Mutating a minibinder against the bacterial ribonuclease VapC

The target was the bacterial ribonuclease VapC, with the sequence: MIFIDSSAWIASFKKTGDEELKDFMRQAIVSGLAVTSPIIILELLQGCRSVGERDSLRTRLESLDTLPLTKDVWEQAYELGFSLRRKGLTIPTVDLIIAALAIEHKSLLLHHDEHYEMIAPHFPILQTKYFGLKQ

The starting design was a 92-residue minibinder: NAYYYFEDYSDDEDELAEYLFSDFAKMKKELIKKIKKVVKDFKDGKLDKKELKKLMMIAYGTSDKQFEKAEKEGKFEEMVKELKKFAKKLEQ

Here is the predicted structure of the unmutated complex.
């Protein structure tokens, strides 16, 4: 499964966005591996400029399978937040939940946000693909 | 994250995700063609490892780290075999 973070969706929506990112996301959707979550849908719908745009985007995002917020996901998120804080890292709560979803559902986290690359060295079980760096 | 703005996006309110969710039949055919090319090139001794890595990520969610481990273990034939199976499923 390829779990697509809000940051990757947002970057892919830009007219001047990274064409490699856009092409990868299209392929992940077509392959049937692209997954989302209610939290990511919430973040994306907040940025919509009209009810028409919101409803259209919601329909497309809800066509994807979702990763459930299970008890084990919350327990993983609690561990991430506490452990990283003791290492001097302040990660936004939403990013902790998203990382926990990726870990517990053994999904590749596709993203455009440096916070996940700050988490990954401390939690090697988290698998990431970062489109913020040109290689 | 709540501070992401759609300021640099299309003025067409229905266009926001259309590009990503359009032309599935065309994109599916293109993906199958890429997989078949990698399978053929492997049989011809011409394996494109960069393309193999990309396709393993798209088909199985294989990270760069997981691919590098499989590469060091010489598991190219296994990966190509898995892509061939994936292409057959995608054709259904």
């Amino acid at each position: 499964m390829i779990f697509i973070d809000s940051s990757a969706w947002i970057a892919s929506f830009k007219k001047t966005g990274d064409e490699e990112l856009k092409d990868f996301m299209r392929q992940a959707i077509v392959s049937g591996l692209a997954v989302t979550s209610p939290i990511i849908i919430l973040e994306l719908l907040q940025g919509c400029r009209s009810v028409g745009e919101r409803d259209s985007l919601r329909t497309r995002l809800e066509s994807l399978d979702t990763l459930p917020l299970t008890k084990d996901v919350w327990e993983q998120a609690y561990e991430l937040g506490f452990s990283l804080r003791r290492k001097g890292l302040t990660i936004p709560t939403v990013d902790l939940i998203i990382a926990a979803l990726a870990i517990e559902h053994k999904s590749l986290l596709l993203h455009h946000d440096e916070h996940y690359e700050m988490i990954a060295p401390h939690f090697p079980i988290l698998q990431t693909k970062y489109f913020g760096l040109k290689q | 994250n709540a501070y992401y703005y759609f300021e640099d996006y299309s003025d067409d309110e229905d266009e926001l995700a259309e590009y990503l969710f359009s032309d599935f039949a065309k994109m599916k055919k293109e993906l199958i063609k890429k997989i078949k090319k990698v399978v053929k090139d492997f049989k011809d001794g011409k394996l494109d490892k960069k393309e193999l890595k990309k396709l393993m990520m798209i088909a199985y969610g294989t990270s760069d780290k997981q691919f590098e481990k499989a590469e060091k273990e010489g598991k190219f034939e296994e990966m190509v075999k898995e892509l061939k199976k994936f292409a057959k499923k995608l054709e259904q």

All structures and binding effects were predicted from modelled interfaces, and none was measured.

Trial 1 introduced L20P and I58W, after which predicted affinity stood far below that of the starting design. No reliable pose emerged. The binder's L20 had rested against target W9, F13, K22, M25 and R26, and its I58 against target F24 and Q27. Proline may have distorted the first helix, or tryptophan may have been too bulky for its site.

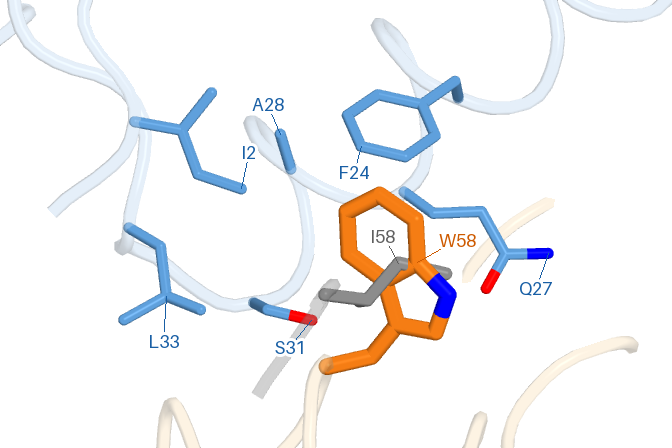
I58W is shown near target F24, Q27 and S31, with the old side chain gray, the new one orange and target residues blue. Each close-up shows one of several predicted models, with close polar atoms joined by dashes; some don't hold up in repeat predictions, and the text doesn't count them.

In trial 2, the model suggested that N1S and F6Y left affinity higher than before. Whereas N1 had made no lasting contact, S1 hydrogen-bonded to target D5, E43, D95 and Y116. Y6 kept the phenylalanine's contacts with target F13, G47 and C48, reached I10, and added hydrogen bonds to R49 and the L44 backbone. Either mutation may have helped anchor the N-terminal loop, and both were carried forward into the running best.

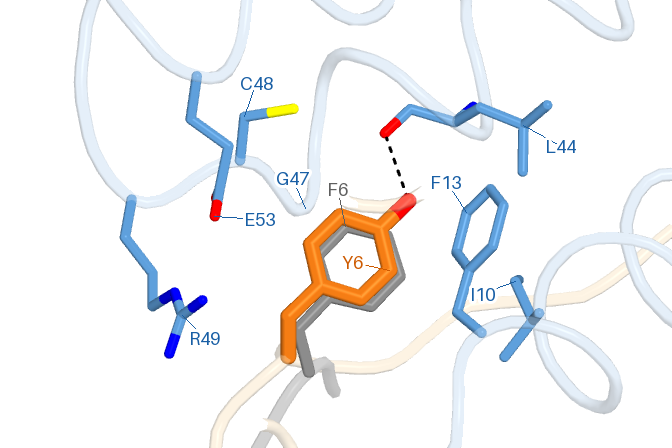
F6Y is shown among target F13, L44, G47, C48 and R49.

Trial 3 made Y6F and Y19R, and the variant's predicted hold was looser than that of the running best. F6 packed as the tyrosine had but, lacking a hydroxyl, lost the bond to the target's L44 backbone. Y19 had lain against target K22 and R26, whereas R19 brought a positive charge close to K22. Both the missing bond and the repulsion were plausible costs.

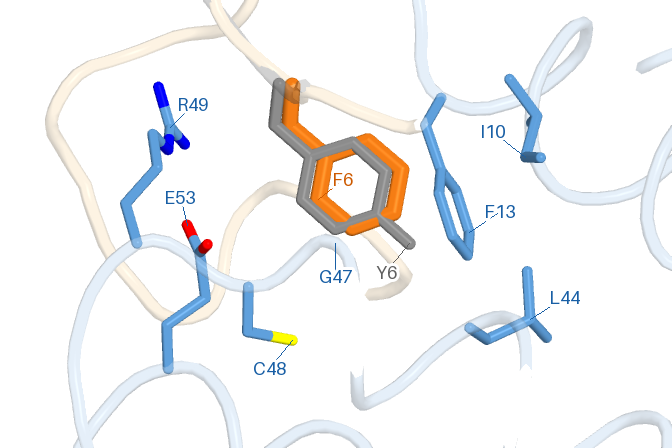
Y6F is shown among target F13, L44, G47 and R49.

Trial 4 evaluated E13Y and M57L, which greatly hurt predicted binding. Binder E13 had only grazed target E53, while Y13 packed against F13, C48, E53 and L57. At binder position 57, leucine kept the methionine's contacts with target F24, L108 and K129. The added packing did not explain the decline, although the binder's N-terminal loop lost contacts with target S7, I10 and D95.

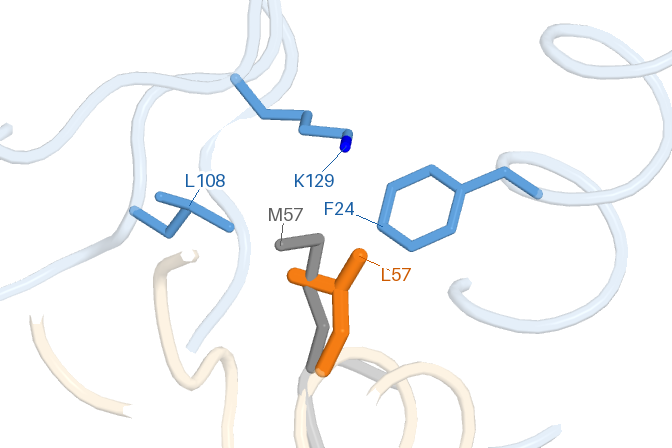
M57L is shown beside target F24, L108 and K129.

Given D8G and S22G in trial 5, the binder was expected to bind worse. Position 8 was peripheral with either residue, but G22 lost the backbone hydrogen bond that S22 had made to target R26. Binder Y6 also lost its bond to R49. Glycine's flexibility may have loosened the loops that presented these groups.

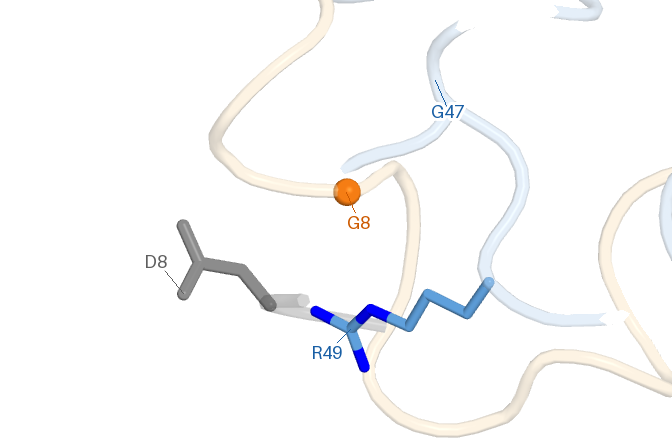
D8G is shown near target G47 and R49, with the old binder laid onto the new pose.

After A59T and Y60F in trial 6, predicted affinity stood below that of the running best. Both positions, in the binder's third helix, only brushed the target around L33, before and after. The local contacts offered no clear cause, though binder S1 and A2 lost their contacts with target D5 and S7, respectively.

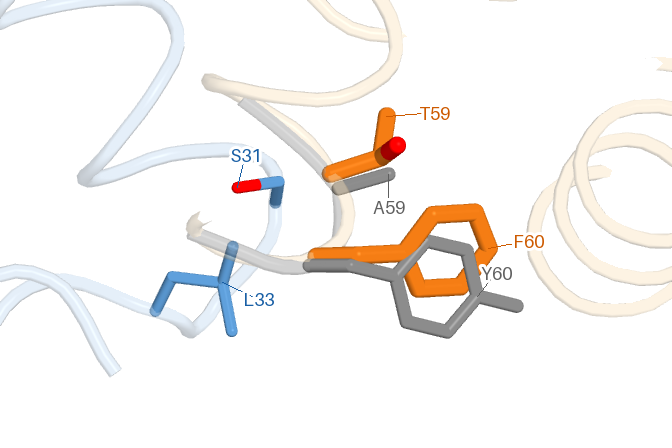
Y60F and A59T are shown near target S31 and L33.

In trial 7, the model suggested that K28S, A59L and G61Y left affinity much lower than before. The variant could not be placed with confidence. Binder K28 had packed against target V30, while A59 and G61 had lightly touched L33, with G61 also close to I2 and L108. Two small residues had become large ones, so crowding was a possible cause.

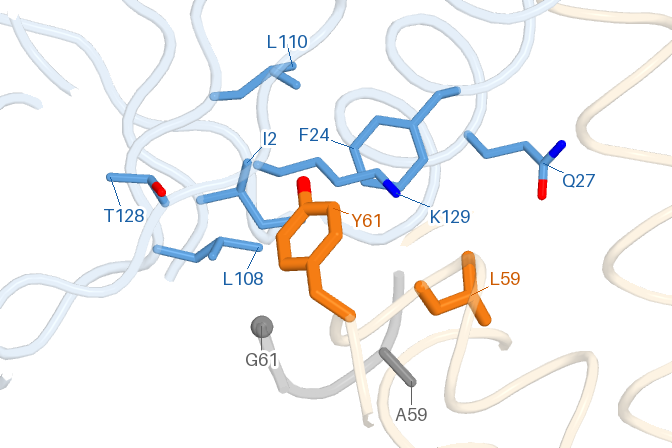
G61Y and A59L are shown near target I2, F24 and L108, with the variant laid onto the earlier design's pose.

Trial 8 combined E15N, L20R and S22D, and the computed hold on the target was far looser. N15 gained contacts with target F13 and E53. However, R20 gave up the leucine's packing against target W9, K22 and M25 and merely skimmed R60, while D22 lost the backbone bond to R26. A charged side chain probably suited the largely hydrophobic site at position 20 poorly.

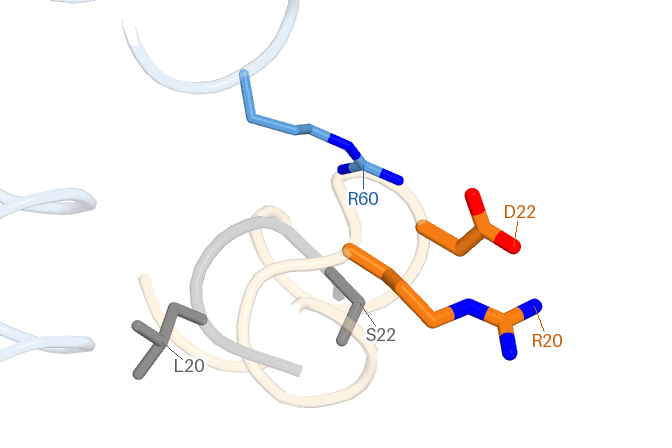
L20R and S22D are shown with target R60, the old binder being laid onto the new pose.

Trial 9 evaluated E18L and T62I, which hurt predicted binding. L18 packed against target R60, which the glutamate had scarcely reached, and binder position 62 stayed marginal to target L108. Binder D23 lost its salt bridge with R26. Removing a negative charge near R60 may have cost more than the new packing returned.

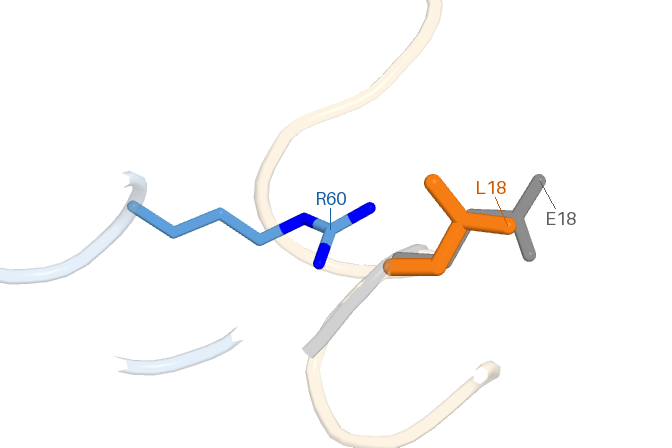
E18L is shown beside target R60.

With F21L and M57I in trial 10, the binder was expected to bind far worse. The model found no dependable pose. Binder F21 had packed against target W9, I29, R60 and L64, and M57 against F24, L108 and K129. Leucine may have underfilled the aromatic ring's site, or the branched isoleucine may have fitted poorly in the third helix.

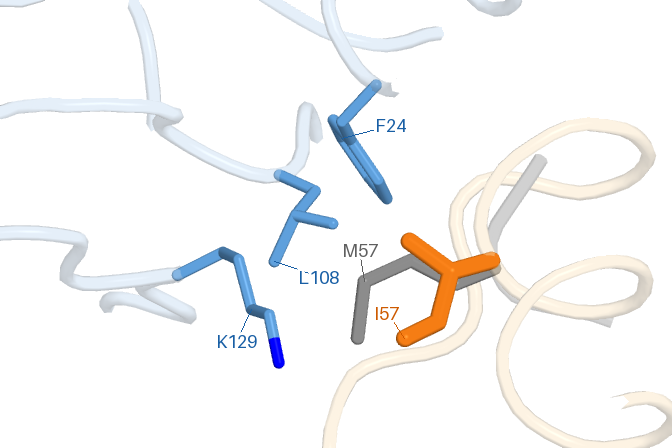
M57I is shown beside target F24, L108 and K129.

After A17G, Y19D and M57S in trial 11, predicted affinity stood about level with that of the running best, which was retained. Binder position 17 remained marginal. D19 traded the tyrosine's packing against target K22 and R26 for a salt bridge with R26, and S57 touched only target F24. The methionine's reach to L108 and K129 therefore seemed dispensable, unless gains elsewhere had masked its loss.

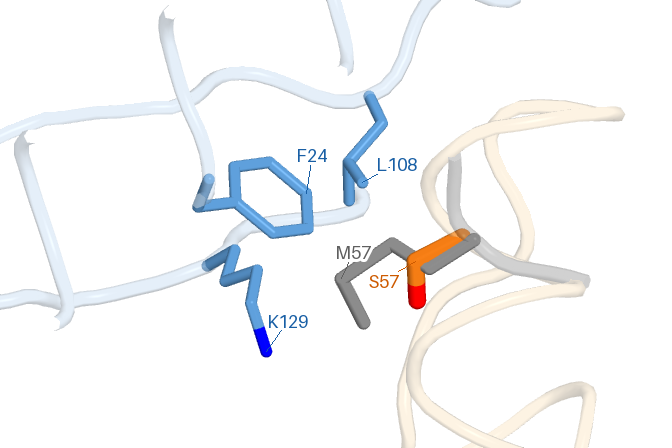
M57S is shown beside target F24, L108 and K129.

In trial 12, the model suggested that A2S and I58V left affinity lower than before. V58 preserved the isoleucine's contacts with target F24, Q27 and S31. In contrast, S2 lost the alanine's packing against target S7 and its backbone bonds to S6 and E43, and neighbouring S1 let go of D5, V94 and Y116. This pointed to the N-terminus as the likelier source of the decline.

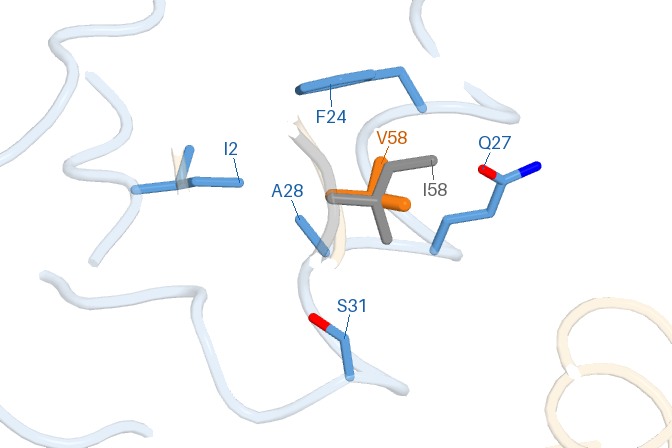
I58V is shown near target F24, Q27 and S31.

Trial 13 made E13G, A17V and Y19D, and the variant's predicted hold was looser than that of the running best. V17 packed against target F13, L57 and R60, which alanine had only brushed, and D19 again exchanged packing for a salt bridge with R26. G13 made no lasting contact, and binder Y6 lost its bonds to L44 and R49. Since Y19D had been tolerated in trial 11, a more flexible loop or a bulkier position 17 seemed more likely responsible.

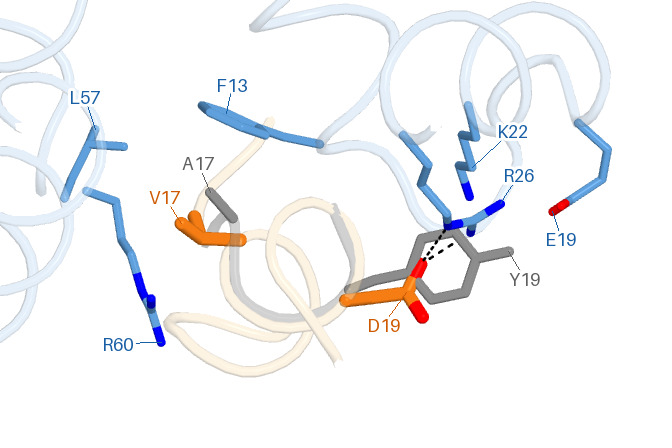
A17V and Y19D are shown with target F13, K22, R26, L57 and R60.

Trial 14 evaluated Y5M, L16K and L20V, which hurt predicted binding. M5 gained packing against target I10, where the tyrosine had only grazed G47. K16, however, lost the leucine's packing against target F13 and E53, and V20 kept W9 but no longer reached K22 or M25. The first helix probably covered this hydrophobic surface less well.

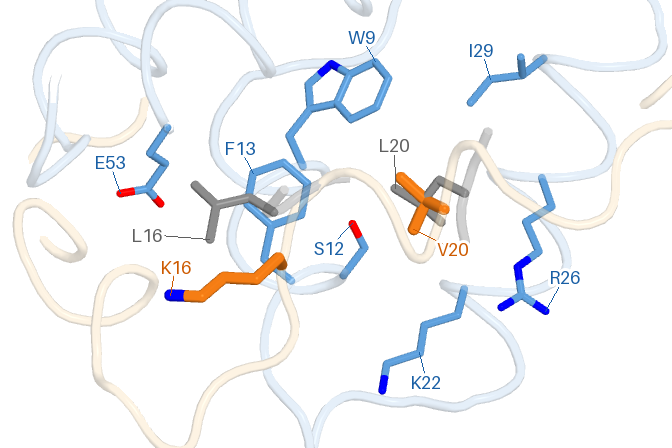
L20V and L16K are shown near target W9, F13, K22 and E53.

Given D12K and L16P in trial 15, the binder was expected to bind better. D12 had made no stable contact, whereas K12 formed a salt bridge with target E53, hydrogen-bonded to the G47 backbone and packed against F13 and R49, despite the latter's like charge. P16 kept the leucine's contacts with F13 and E53, near the start of the helix, where proline is readily accommodated. Binder D11 also engaged target K14 and K15. The mutations, whose effects could not be separated, were both carried forward.

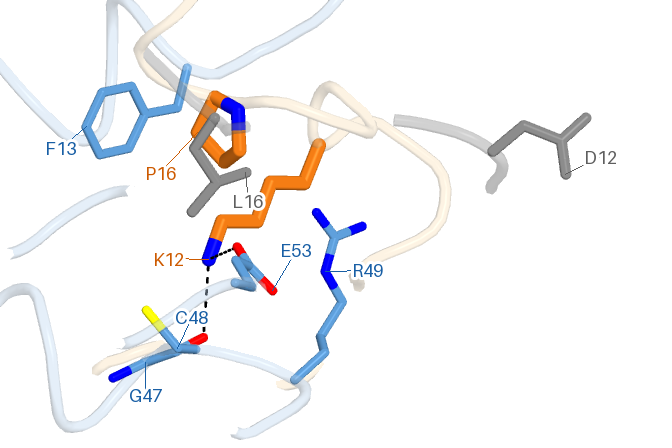
D12K and L16P are shown with target F13, G47, R49 and E53, the old binder being laid onto the new pose.

After F24Q, M57A and I58V in trial 16, predicted affinity stood above that of the running best. Binder Q24 kept the phenylalanine's contact with target V30 but lost I29. A57 touched only target F24, giving up L108 and K129, while V58 preserved the isoleucine's contacts. Binder S22 gained a hydrogen bond to R26. Smaller side chains may have let the helices settle more comfortably, though the contacts did not establish this. All three mutations were kept.

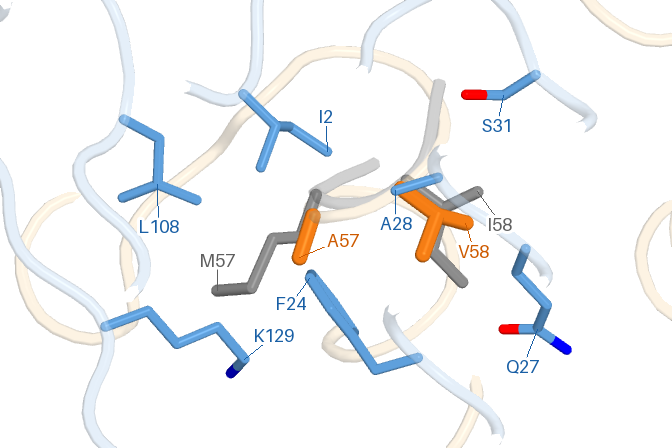
I58V and M57A are shown near target F24, Q27, S31, L108 and K129.

In trial 17, the model suggested that K12D and L20K left affinity far lower than before. D12 lost the salt bridge with target E53, and K20 kept none of the leucine's packing against W9, S12, F13, K22 and M25. Binder Y19 and S22 also lost their backbone bonds to R26. Because earlier running bests had tolerated D12, burying lysine in a hydrophobic site was probably the larger problem.

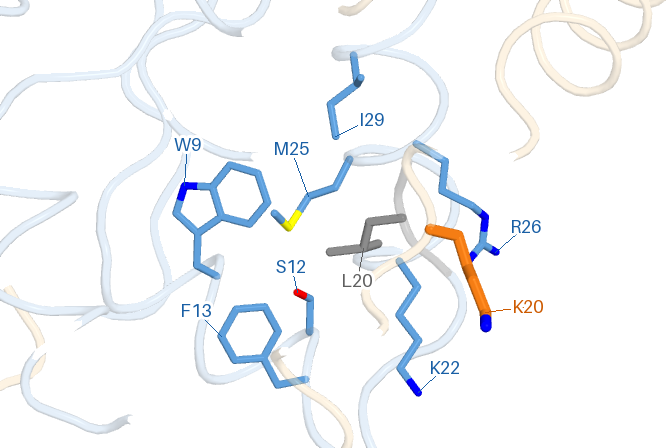
L20K is shown among target W9, F13, K22 and M25.

The best design overall came from trial 16 and carried N1S, F6Y, D12K, L16P, F24Q, M57A and I58V. Its modelled interface was confident, and it was predicted to bind far better than the starting design. Its sequence was: SAYYYYEDYSDKEDEPAEYLFSDQAKMKKELIKKIKKVVKDFKDGKLDKKELKKLMAVAYGTSDKQFEKAEKEGKFEEMVKELKKFAKKLEQ

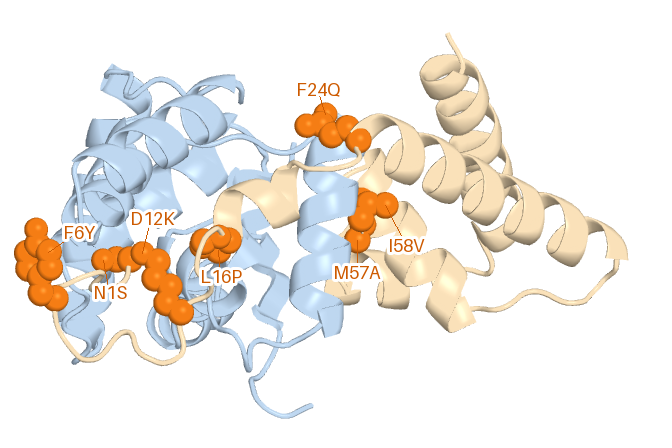
The final complex is shown with the target pale blue, the binder pale orange and side chains differing from the start as orange spheres.

The predictions favored a hydrophobic centre, with binder L20 and F21 covering target W9, F13, M25, I29 and L64. Every variant that replaced either residue fared worse, although each carried other mutations too. Around this centre, they favored S1 and A2 against the target's polar patch near D5, S6 and E43, a tyrosine at position 6 able to hydrogen-bond to the target backbone, and a lysine at position 12 to pair with target E53. Acidic E18 and D23 complemented target R60 and R26, with Y19 and S22 also holding R26. Near target F24, small residues at positions 57 and 58 sufficed.

The changes to avoid, on these predictions, were charge, proline or a shorter side chain at position 20, positive charge at position 19, glycine at loop positions 8, 13 and 22, and added bulk at positions 58 to 61. As mutations were always made together, these preferences remained inferences.